# Mutating a minibinder against ribonuclease P protein

The target is the ribonuclease P protein component from Katanobacteria.

Target sequence: MLPRQYRLTDDYDYRRVRRLGKIYQTPFFIISFAPSKDPKSIRFGFIVSKKIDKRAVIRNRVTRLMREMVSLSINNIPLGFDFVFIAKARMLNADLSLIKSAFSSFLTSFR

Starting binder, the first template: MKTKKEKIDKIISLIKAAAPKLSQKLLDKVREELENDDDFLEEVYKLAEDYSIDDDLQALENFLANASAYSDLMEEVYKEAQKEKQ

Here is the predicted structure of the unmutated complex.
Amino acid sequence: MLPRQYRLTDDYDYRRVRRLGKIYQTPFFIISFAPSKDPKSIRFGFIVSKKIDKRAVIRNRVTRLMREMVSLSINNIPLGFDFVFIAKARMLNADLSLIKSAFSSFLTSFR
Amino acid sequence: MKTKKEKIDKIISLIKAAAPKLSQKLLDKVREELENDDDFLEEVYKLAEDYSIDDDLQALENFLANASAYSDLMEEVYKEAQKEKQ
Repeated sequence: MLPRQYRLTDDYDYRRVRRLGKIYQTPFFIISFAPSKDPKSIRFGFIVSKKIDKRAVIRNRVTRLMREMVSLSINNIPLGFDFVFIAKARMLNADLSLIKSAFSSFLTSFR
Repeated sequence: MKTKKEKIDKIISLIKAAAPKLSQKLLDKVREELENDDDFLEEVYKLAEDYSIDDDLQALENFLANASAYSDLMEEVYKEAQKEKQ
């Protein structure tokens, strides 16, 4: 589970990242990311649209899968950024291995 | 306070600002999807509230990129908009 200190919780911060951030596309989700005010912080937000699935239990499962992906990769993610993940429909049938691989490709682009 | 028509008109105006060469056929398909799917309309409008047609091109592109996750049609819009940049 992703610790609370890594969670983007403020509605203002979600809007800032989505509006002003850079966008990286994967088959499973979109990653919006922007510099954080605190260069030592790192925070993650997750959005799963009702368009993907109207059942909340399914959307919550998708969110938990993305949180686990981030948690497993946390030591490889550069500090000083806020990230918002926006799920695509393909997440409904994704497994952790596939999405972690897509996320790793994104993280390589930081280098 | 916003009517359904006003919400749809704002979304369409943002798409036009972000992709001025986009075909009217594709715009009409987007308008139809918005008119016929209230959950989709509400979620795209919630995104759209944070943007203005007067925003710079990066912000307008971010609107399309974020919206592209919400439907296959919006993904098609985004892909077509990317072709206009070349």

Nothing here is measured in a laboratory: every structure and every effect on binding is a computed prediction.

## Round 1

Does binding rise after N66D?

Prediction: No, it falls sharply. The binder's Asn66, in helix 4, rests against target Arg18 and Ile86 and hydrogen-bonds to Ser32 and the Arg18 backbone. The variant cannot be placed reliably on the target, perhaps because a charge is costly to bury beside Ile86.

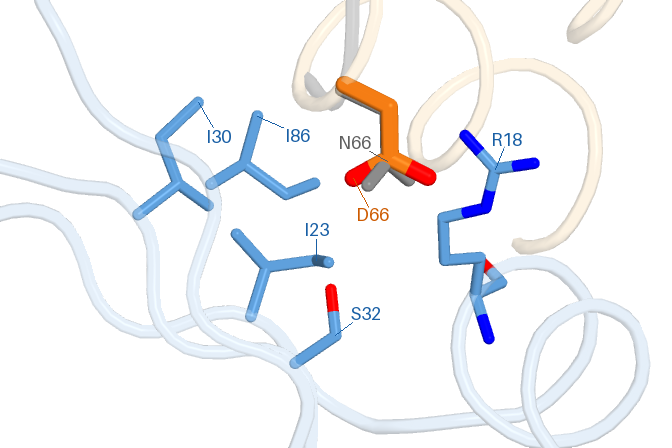
N66D laid onto the template's pose, with the old side chain gray, the new one orange, and target Arg18, Ile23, Ile30, Ser32 and Ile86 blue. Only one of the repeated predictions is pictured each time, with dashes for its possible hydrogen bonds; the description keeps to bonds found in a majority of the models.

## Round 2

Is the D55N+S68E variant a poorer binder than the template?

Prediction: Yes, a far poorer one. In the template, loop residue Asp55 forms a salt bridge with target Arg19, while Ser68 in helix 4 only grazes target Gln25 and Ile30. No dependable complex emerges for the variant. Losing the charge pair may matter, but neither mutation is tested alone.

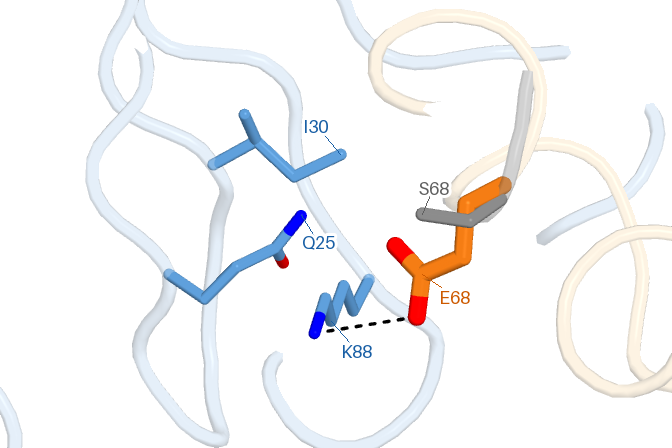
S68E with target Gln25, Ile30 and Lys88.

## Round 3

Is binding diminished in the D39W+A65W variant?

Prediction: Yes, greatly diminished. The binder's Asp39 in helix 3 pairs with target Lys54, and its Ala65 in helix 4 sits against target Ile23. Two bulky rings may not fit here, though the variant's placement is too uncertain to show this.

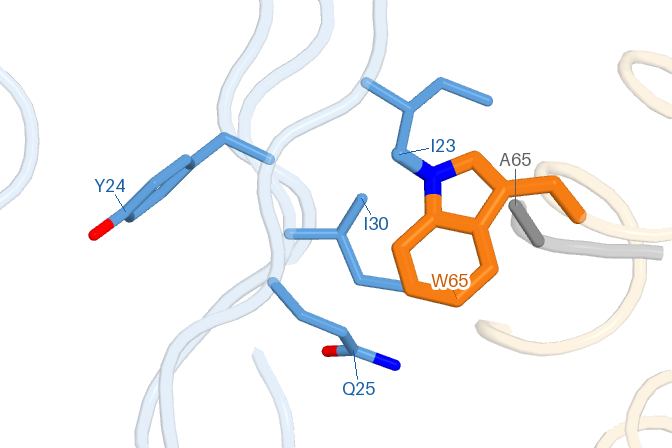
A65W with target Ile23, Tyr24, Gln25 and Ile30.

## Round 4

Is binding lower or higher after D39W alone?

Prediction: Lower. Tryptophan cannot form the salt bridge to target Lys54, and again no trustworthy arrangement is found. The drop is smaller than in round 3, suggesting that A65W adds harm of its own there.

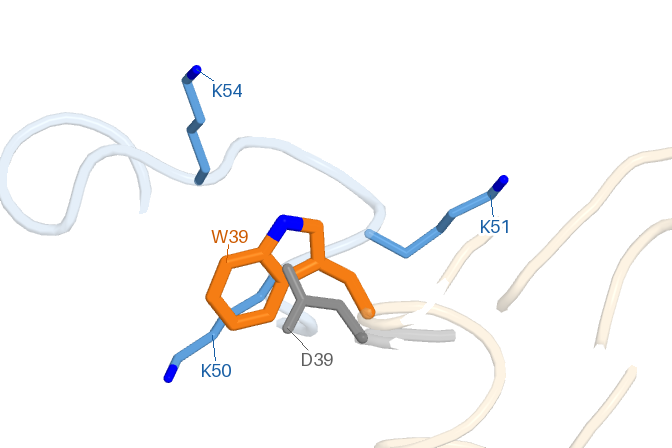
D39W with target Lys50, Lys51 and Lys54.

## Round 5

If D39E were the only difference from the template, would binding remain the same?

Prediction: Yes, about the same. The longer acid loses the salt bridge and merely brushes target Lys50 and Lys54, while binder Ser68 gains a hydrogen bond to target Gln25. The bridge itself seems dispensable, so tryptophan's cost may come from bulk or lost negative charge. The template keeps Asp39.

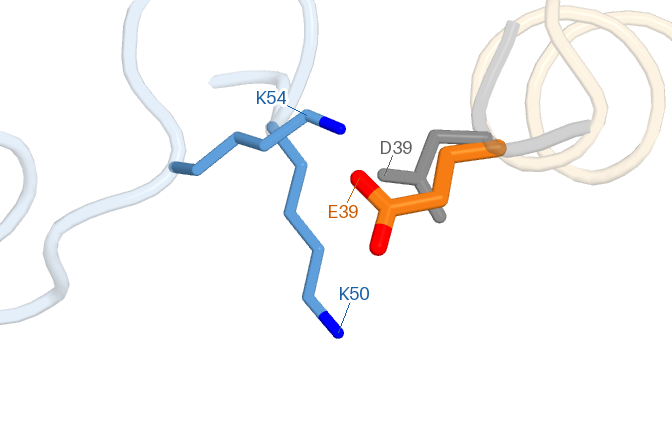
D39E with target Lys50 and Lys54.

## Round 6

Does binding rise after E75Q?

Prediction: No, it stays flat, and the mutation is set aside. The salt bridge from helix 5 to target Lys88 fades to a faint contact, so it appears unimportant. Binder Ser68 gains a hydrogen bond to target Gln25, while binder Glu43 loses those to target Ser49 and the Lys50 backbone.

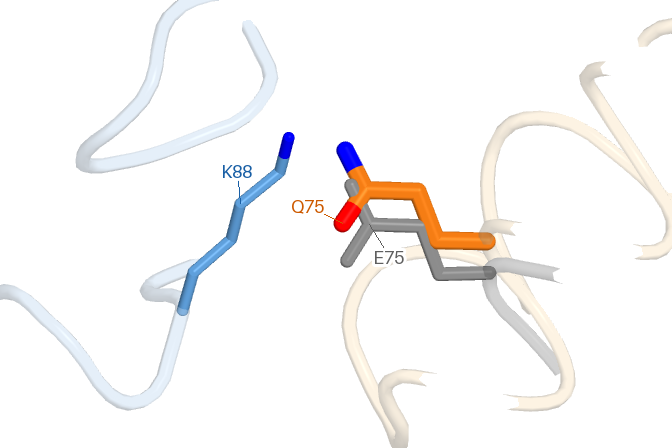
E75Q with target Lys88.

## Round 7

Is the E43Q variant a poorer binder than the template?

Prediction: Yes, a poorer binder. Glu43, in the binder's helix 3, lies against target Ser49 and Lys50, hydrogen-bonding to Ser49 and the Lys50 backbone. Glutamine keeps only the Ser49 bond and leans on target Lys51 instead. A neutral amide may suit this lysine-rich patch less well.

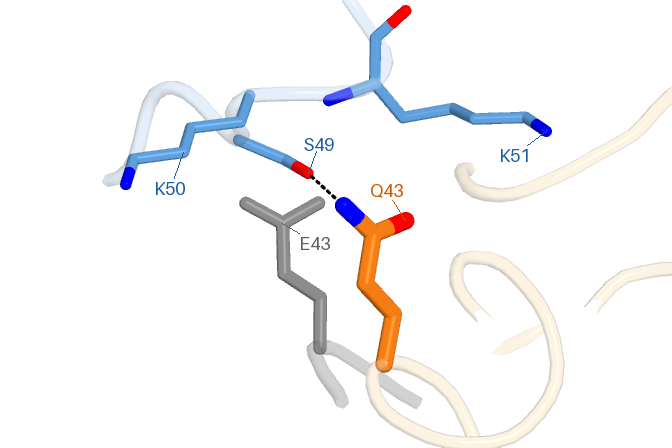
E43Q with target Ser49, Lys50 and Lys51.

## Round 8

Is binding diminished in the Y51D+S68H variant?

Prediction: Yes, severely. The binder's loop residue Tyr51 lies against target Arg19 and hydrogen-bonds to the Arg18 backbone, whereas its Ser68 hardly reaches the target. The variant has no reliable docking position. Either removing the ring at 51 or adding one at 68 could be responsible.

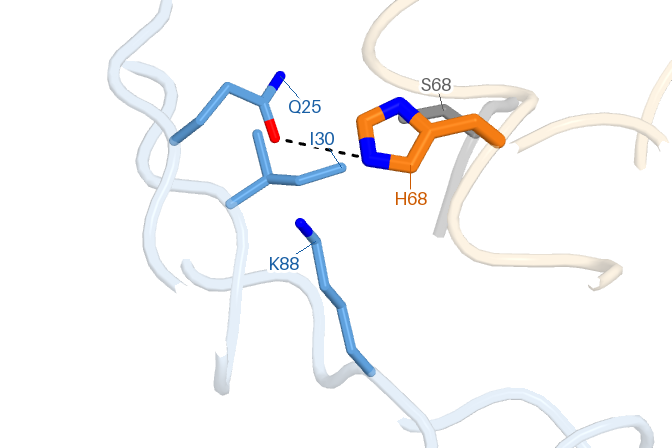
S68H with target Gln25, Ile30 and Lys88.

## Round 9

Is binding lower or higher after K5E?

Prediction: Neither; essentially the same. This helix 1 position makes no lasting target contact with either charge. Binder Tyr70 picks up a contact with target Ile86 to no evident benefit, and the starting design remains the template.

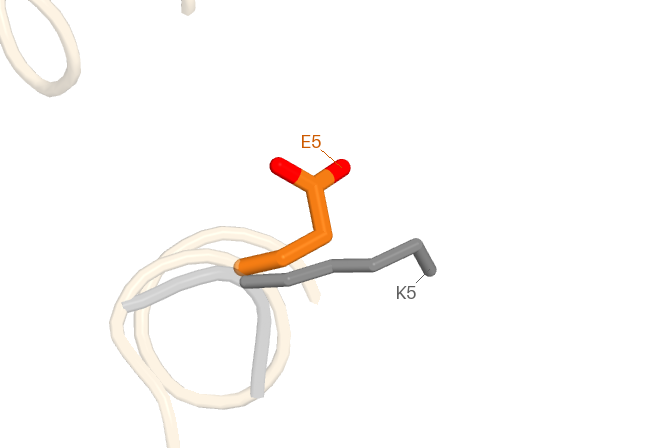
K5E, with no target residue close enough to draw.

## Round 10

If N66I were the only difference from the template, would binding remain the same?

Prediction: No, it would increase, and this variant becomes the template. Isoleucine gives up asparagine's hydrogen bonds but still nestles against target Arg18 and Ile86. Together with round 1, this suggests a site that prefers a nonpolar side chain.

Elsewhere, binder Asp50 gains a salt bridge to target Arg18, and binder Gln58 and Asn62 hydrogen-bond to the backbones of target Leu20 and Arg18, respectively. In helix 5, binder Glu75 and Tyr78 let go of target Lys88 and Gln25.

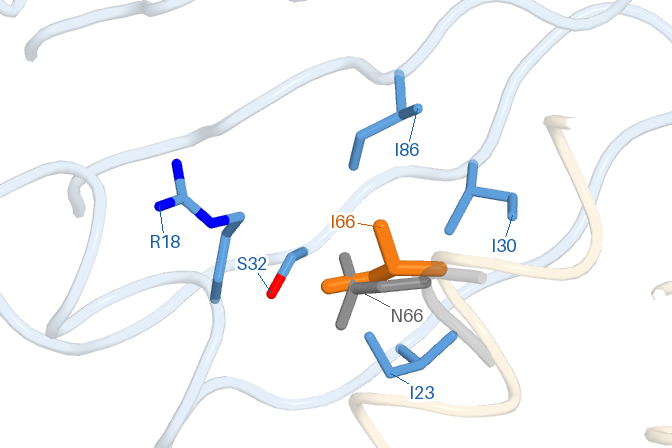
N66I with target Arg18, Ile23, Ile30, Ser32 and Ile86.

## Round 11

Does binding rise after A59I+S71T+K85L?

Prediction: Yes, it rises, and all three mutations join the template. In binder helix 4, Ala59 scarcely reaches target Arg19, whereas isoleucine presses against both Arg19 and Leu20. The binder's loop residue Thr71 newly meets target Lys51, while its Leu85 in helix 5 stays out of steady contact. Binder Glu43 and Gln58 lose their bonds to the target backbone. Added packing plausibly explains the gain, but no single mutation can be credited.

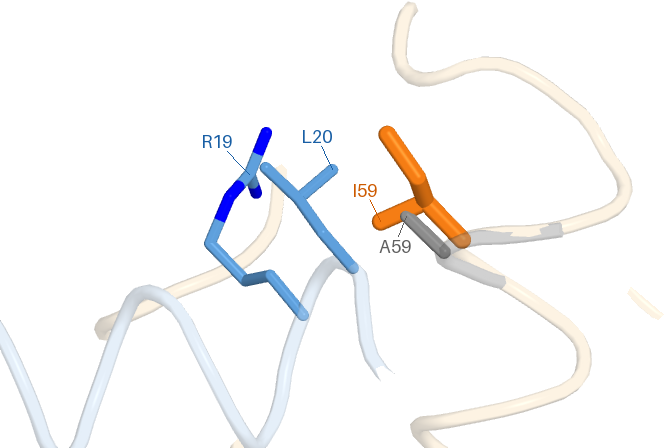
A59I with target Arg19 and Leu20.

## Round 12

Is the F40L variant a poorer binder than the template?

Prediction: Yes, poorer. Both side chains reach from helix 3 to target Lys51, but a flat ring may support the lysine's carbon chain better. The binder also loses a salt bridge from Glu42 to target Lys50 and the bond from Asn62 to target Arg18, although its Ile66 gains contact with target Ile23.

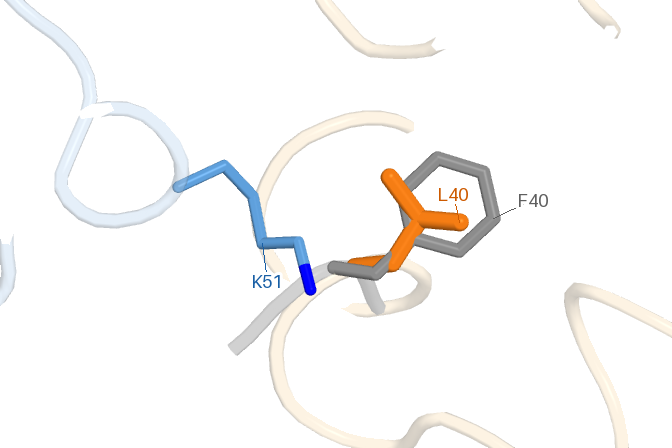
F40L with target Lys51.

## Round 13

Is binding diminished in the E42Y+E43T+Y51W variant?

Prediction: No, it is about equal, and the template stands. In binder helix 3, Tyr42 forfeits the salt bridge to target Lys50, and Thr43 trades target Ser49 and Lys50 for Lys51. Binder Trp51 covers target Arg18 as well as Arg19, which might offset those losses. Binder Ile66 also gains target Ile23, while binder Thr71 leaves target Lys51.

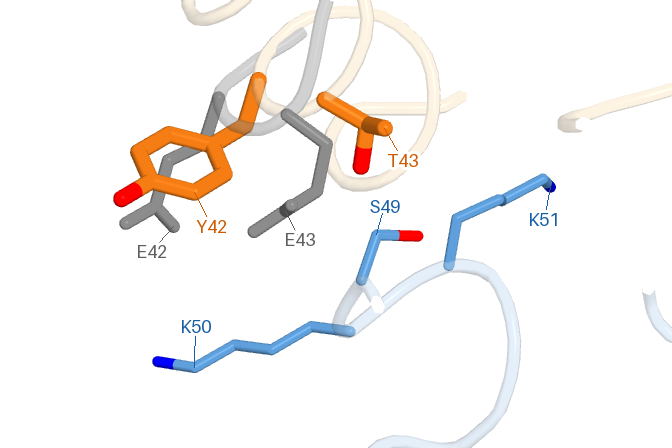
E42Y+E43T with target Ser49, Lys50 and Lys51.

## Round 14

Is binding lower or higher after K25E?

Prediction: Neither; it is essentially unchanged. This helix 2 position has no persistent contact with the target before or after, and the mutation is not kept. As in round 9, reversing a charge away from the interface seems to do little.

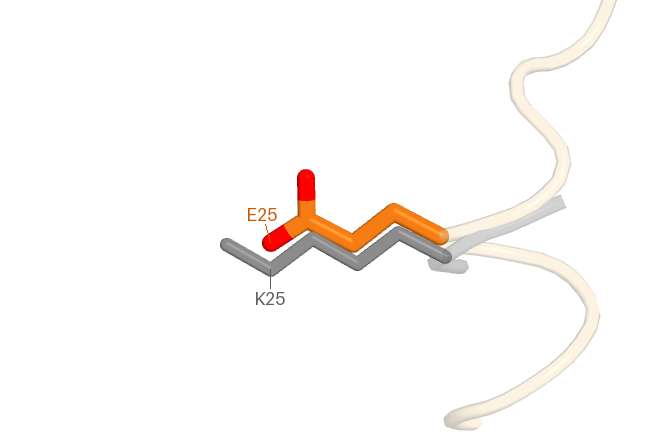
K25E, with no target residue close enough to draw.

## Round 15

If D37N were the only difference from the template, would binding remain the same?

Prediction: No, it would decrease. The binder's loop residue Asp37 forms a salt bridge with target Lys51, which asparagine only skims. Binder Glu42 also loses its bridge to target Lys50. Since aspartate and asparagine are similar in size, charge is the likely difference.

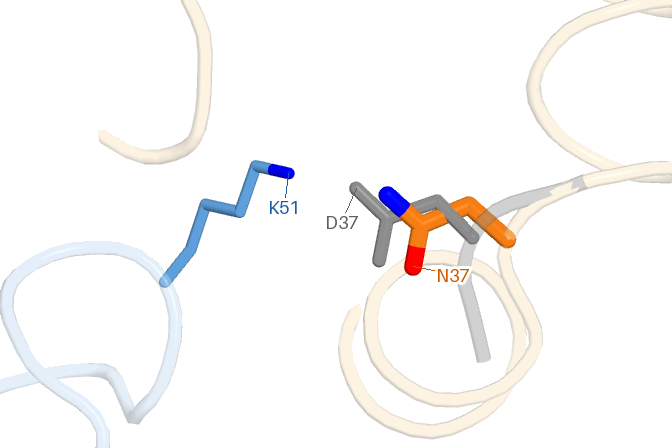
D37N with target Lys51.

## Round 16

Does binding rise after E43D+L47V?

Prediction: No, it falls. In binder helix 3, the shorter Asp43 keeps target Ser49 and swaps packing against Lys50 for hydrogen bonds to the Lys50 and Lys51 backbones. Position 47 only grazes target Arg18 either way. Binder Glu33 gains a salt bridge to target Lys51, but binder Asp39 and Glu42 lose theirs, and Asn62 loses its bond to target Arg18. These losses may outweigh the gains, though the two mutations cannot be separated.

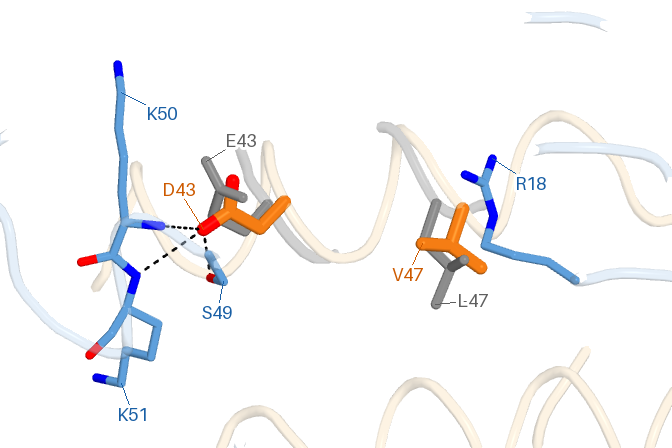
E43D+L47V with target Arg18, Ser49, Lys50 and Lys51.

## Round 17

Is the E61M+A67L variant a poorer binder than the template?

Prediction: No, it is a better binder and becomes the template. Neither helix 4 position steadily touches the target before or after, so direct contacts do not explain this. The helices may settle differently: binder Leu47 and Ala69 now rest on target Arg18 and Ile86, respectively, and binder Glu43 exchanges packing against target Lys50 for a bond to its backbone. The binder's Glu42 salt bridge disappears, as does its Asn62 bond to target Arg18.

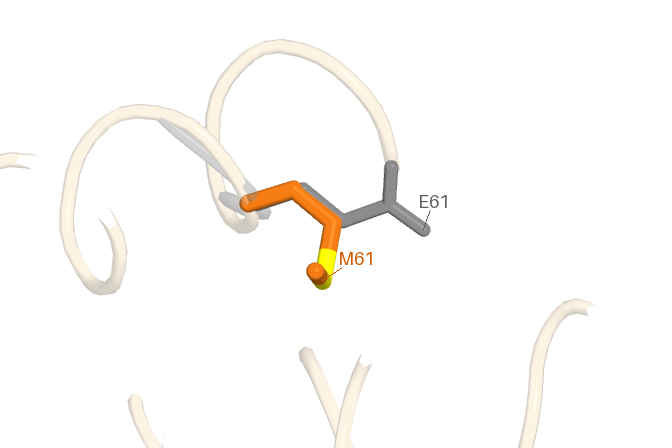
E61M, with no target residue close enough to draw.

## Round 18

Is binding diminished in the D50L+I59H variant?

Prediction: Yes, diminished. Leu50 in binder helix 3 still touches target Arg15 but lacks aspartate's salt bridge to Arg18 and backbone hydrogen bond to Arg19. Binder His59 retains contact with target Arg19 and Leu20. The binder's Glu33 and Tyr51 gain polar contacts, while its Glu43 loses the bond to target Lys50 and its Ala69 leaves target Ile86. Losing the acid is a plausible cause, but histidine may contribute.

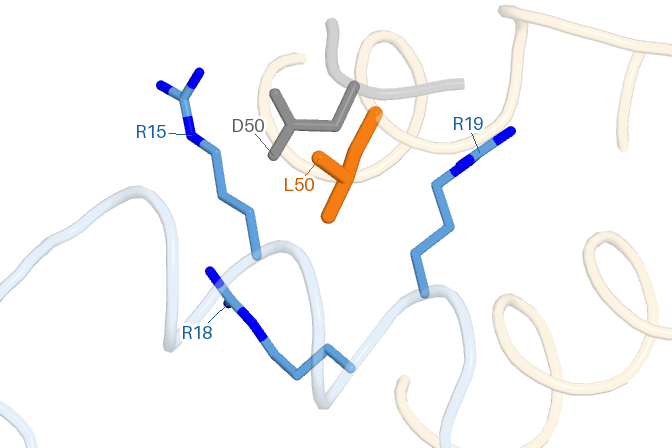
D50L with target Arg15, Arg18 and Arg19.

## What does this target want from a binder?

The best design carries A59I+E61M+N66I+A67L+S71T+K85L and is predicted to bind far better than the start, with a confidently modelled interface.

Final sequence: MKTKKEKIDKIISLIKAAAPKLSQKLLDKVREELENDDDFLEEVYKLAEDYSIDDDLQILMNFLAILSAYTDLMEEVYKEAQKELQ

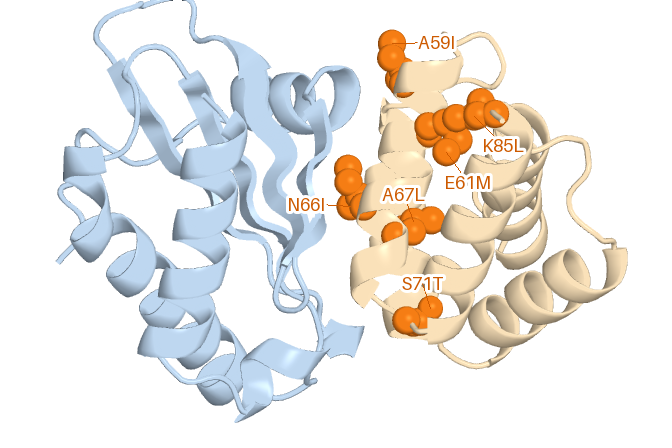
The final complex, with the target pale blue, the binder pale orange and side chains that differ from the start as orange spheres.

The predictions favor acids facing the target's basic patches: binder Asp37 and Asp39 at target Lys51 and Lys54, binder Glu43 at target Ser49 and Lys50, and binder Asp50 and Asp55 at target Arg18 and Arg19. They also favor the binder's aromatic Phe40 and Tyr51 against target Lys51 and Arg19.

Along helix 4 they favor nonpolar packing: Ile66 against target Arg18 and Ile86, Ile59 against target Arg19 and Leu20, and small Ala65 against target Ile23. Binder Asn62, Ala69 and Tyr70 complete this surface but are untested, and the evidence for positions 50, 51, 55, 59 and 65 comes only from combined mutations.

The predictions argue against aspartate at binder position 66, tryptophan at 39 and probably 65, amides at 37 or 43, and leucine at 40.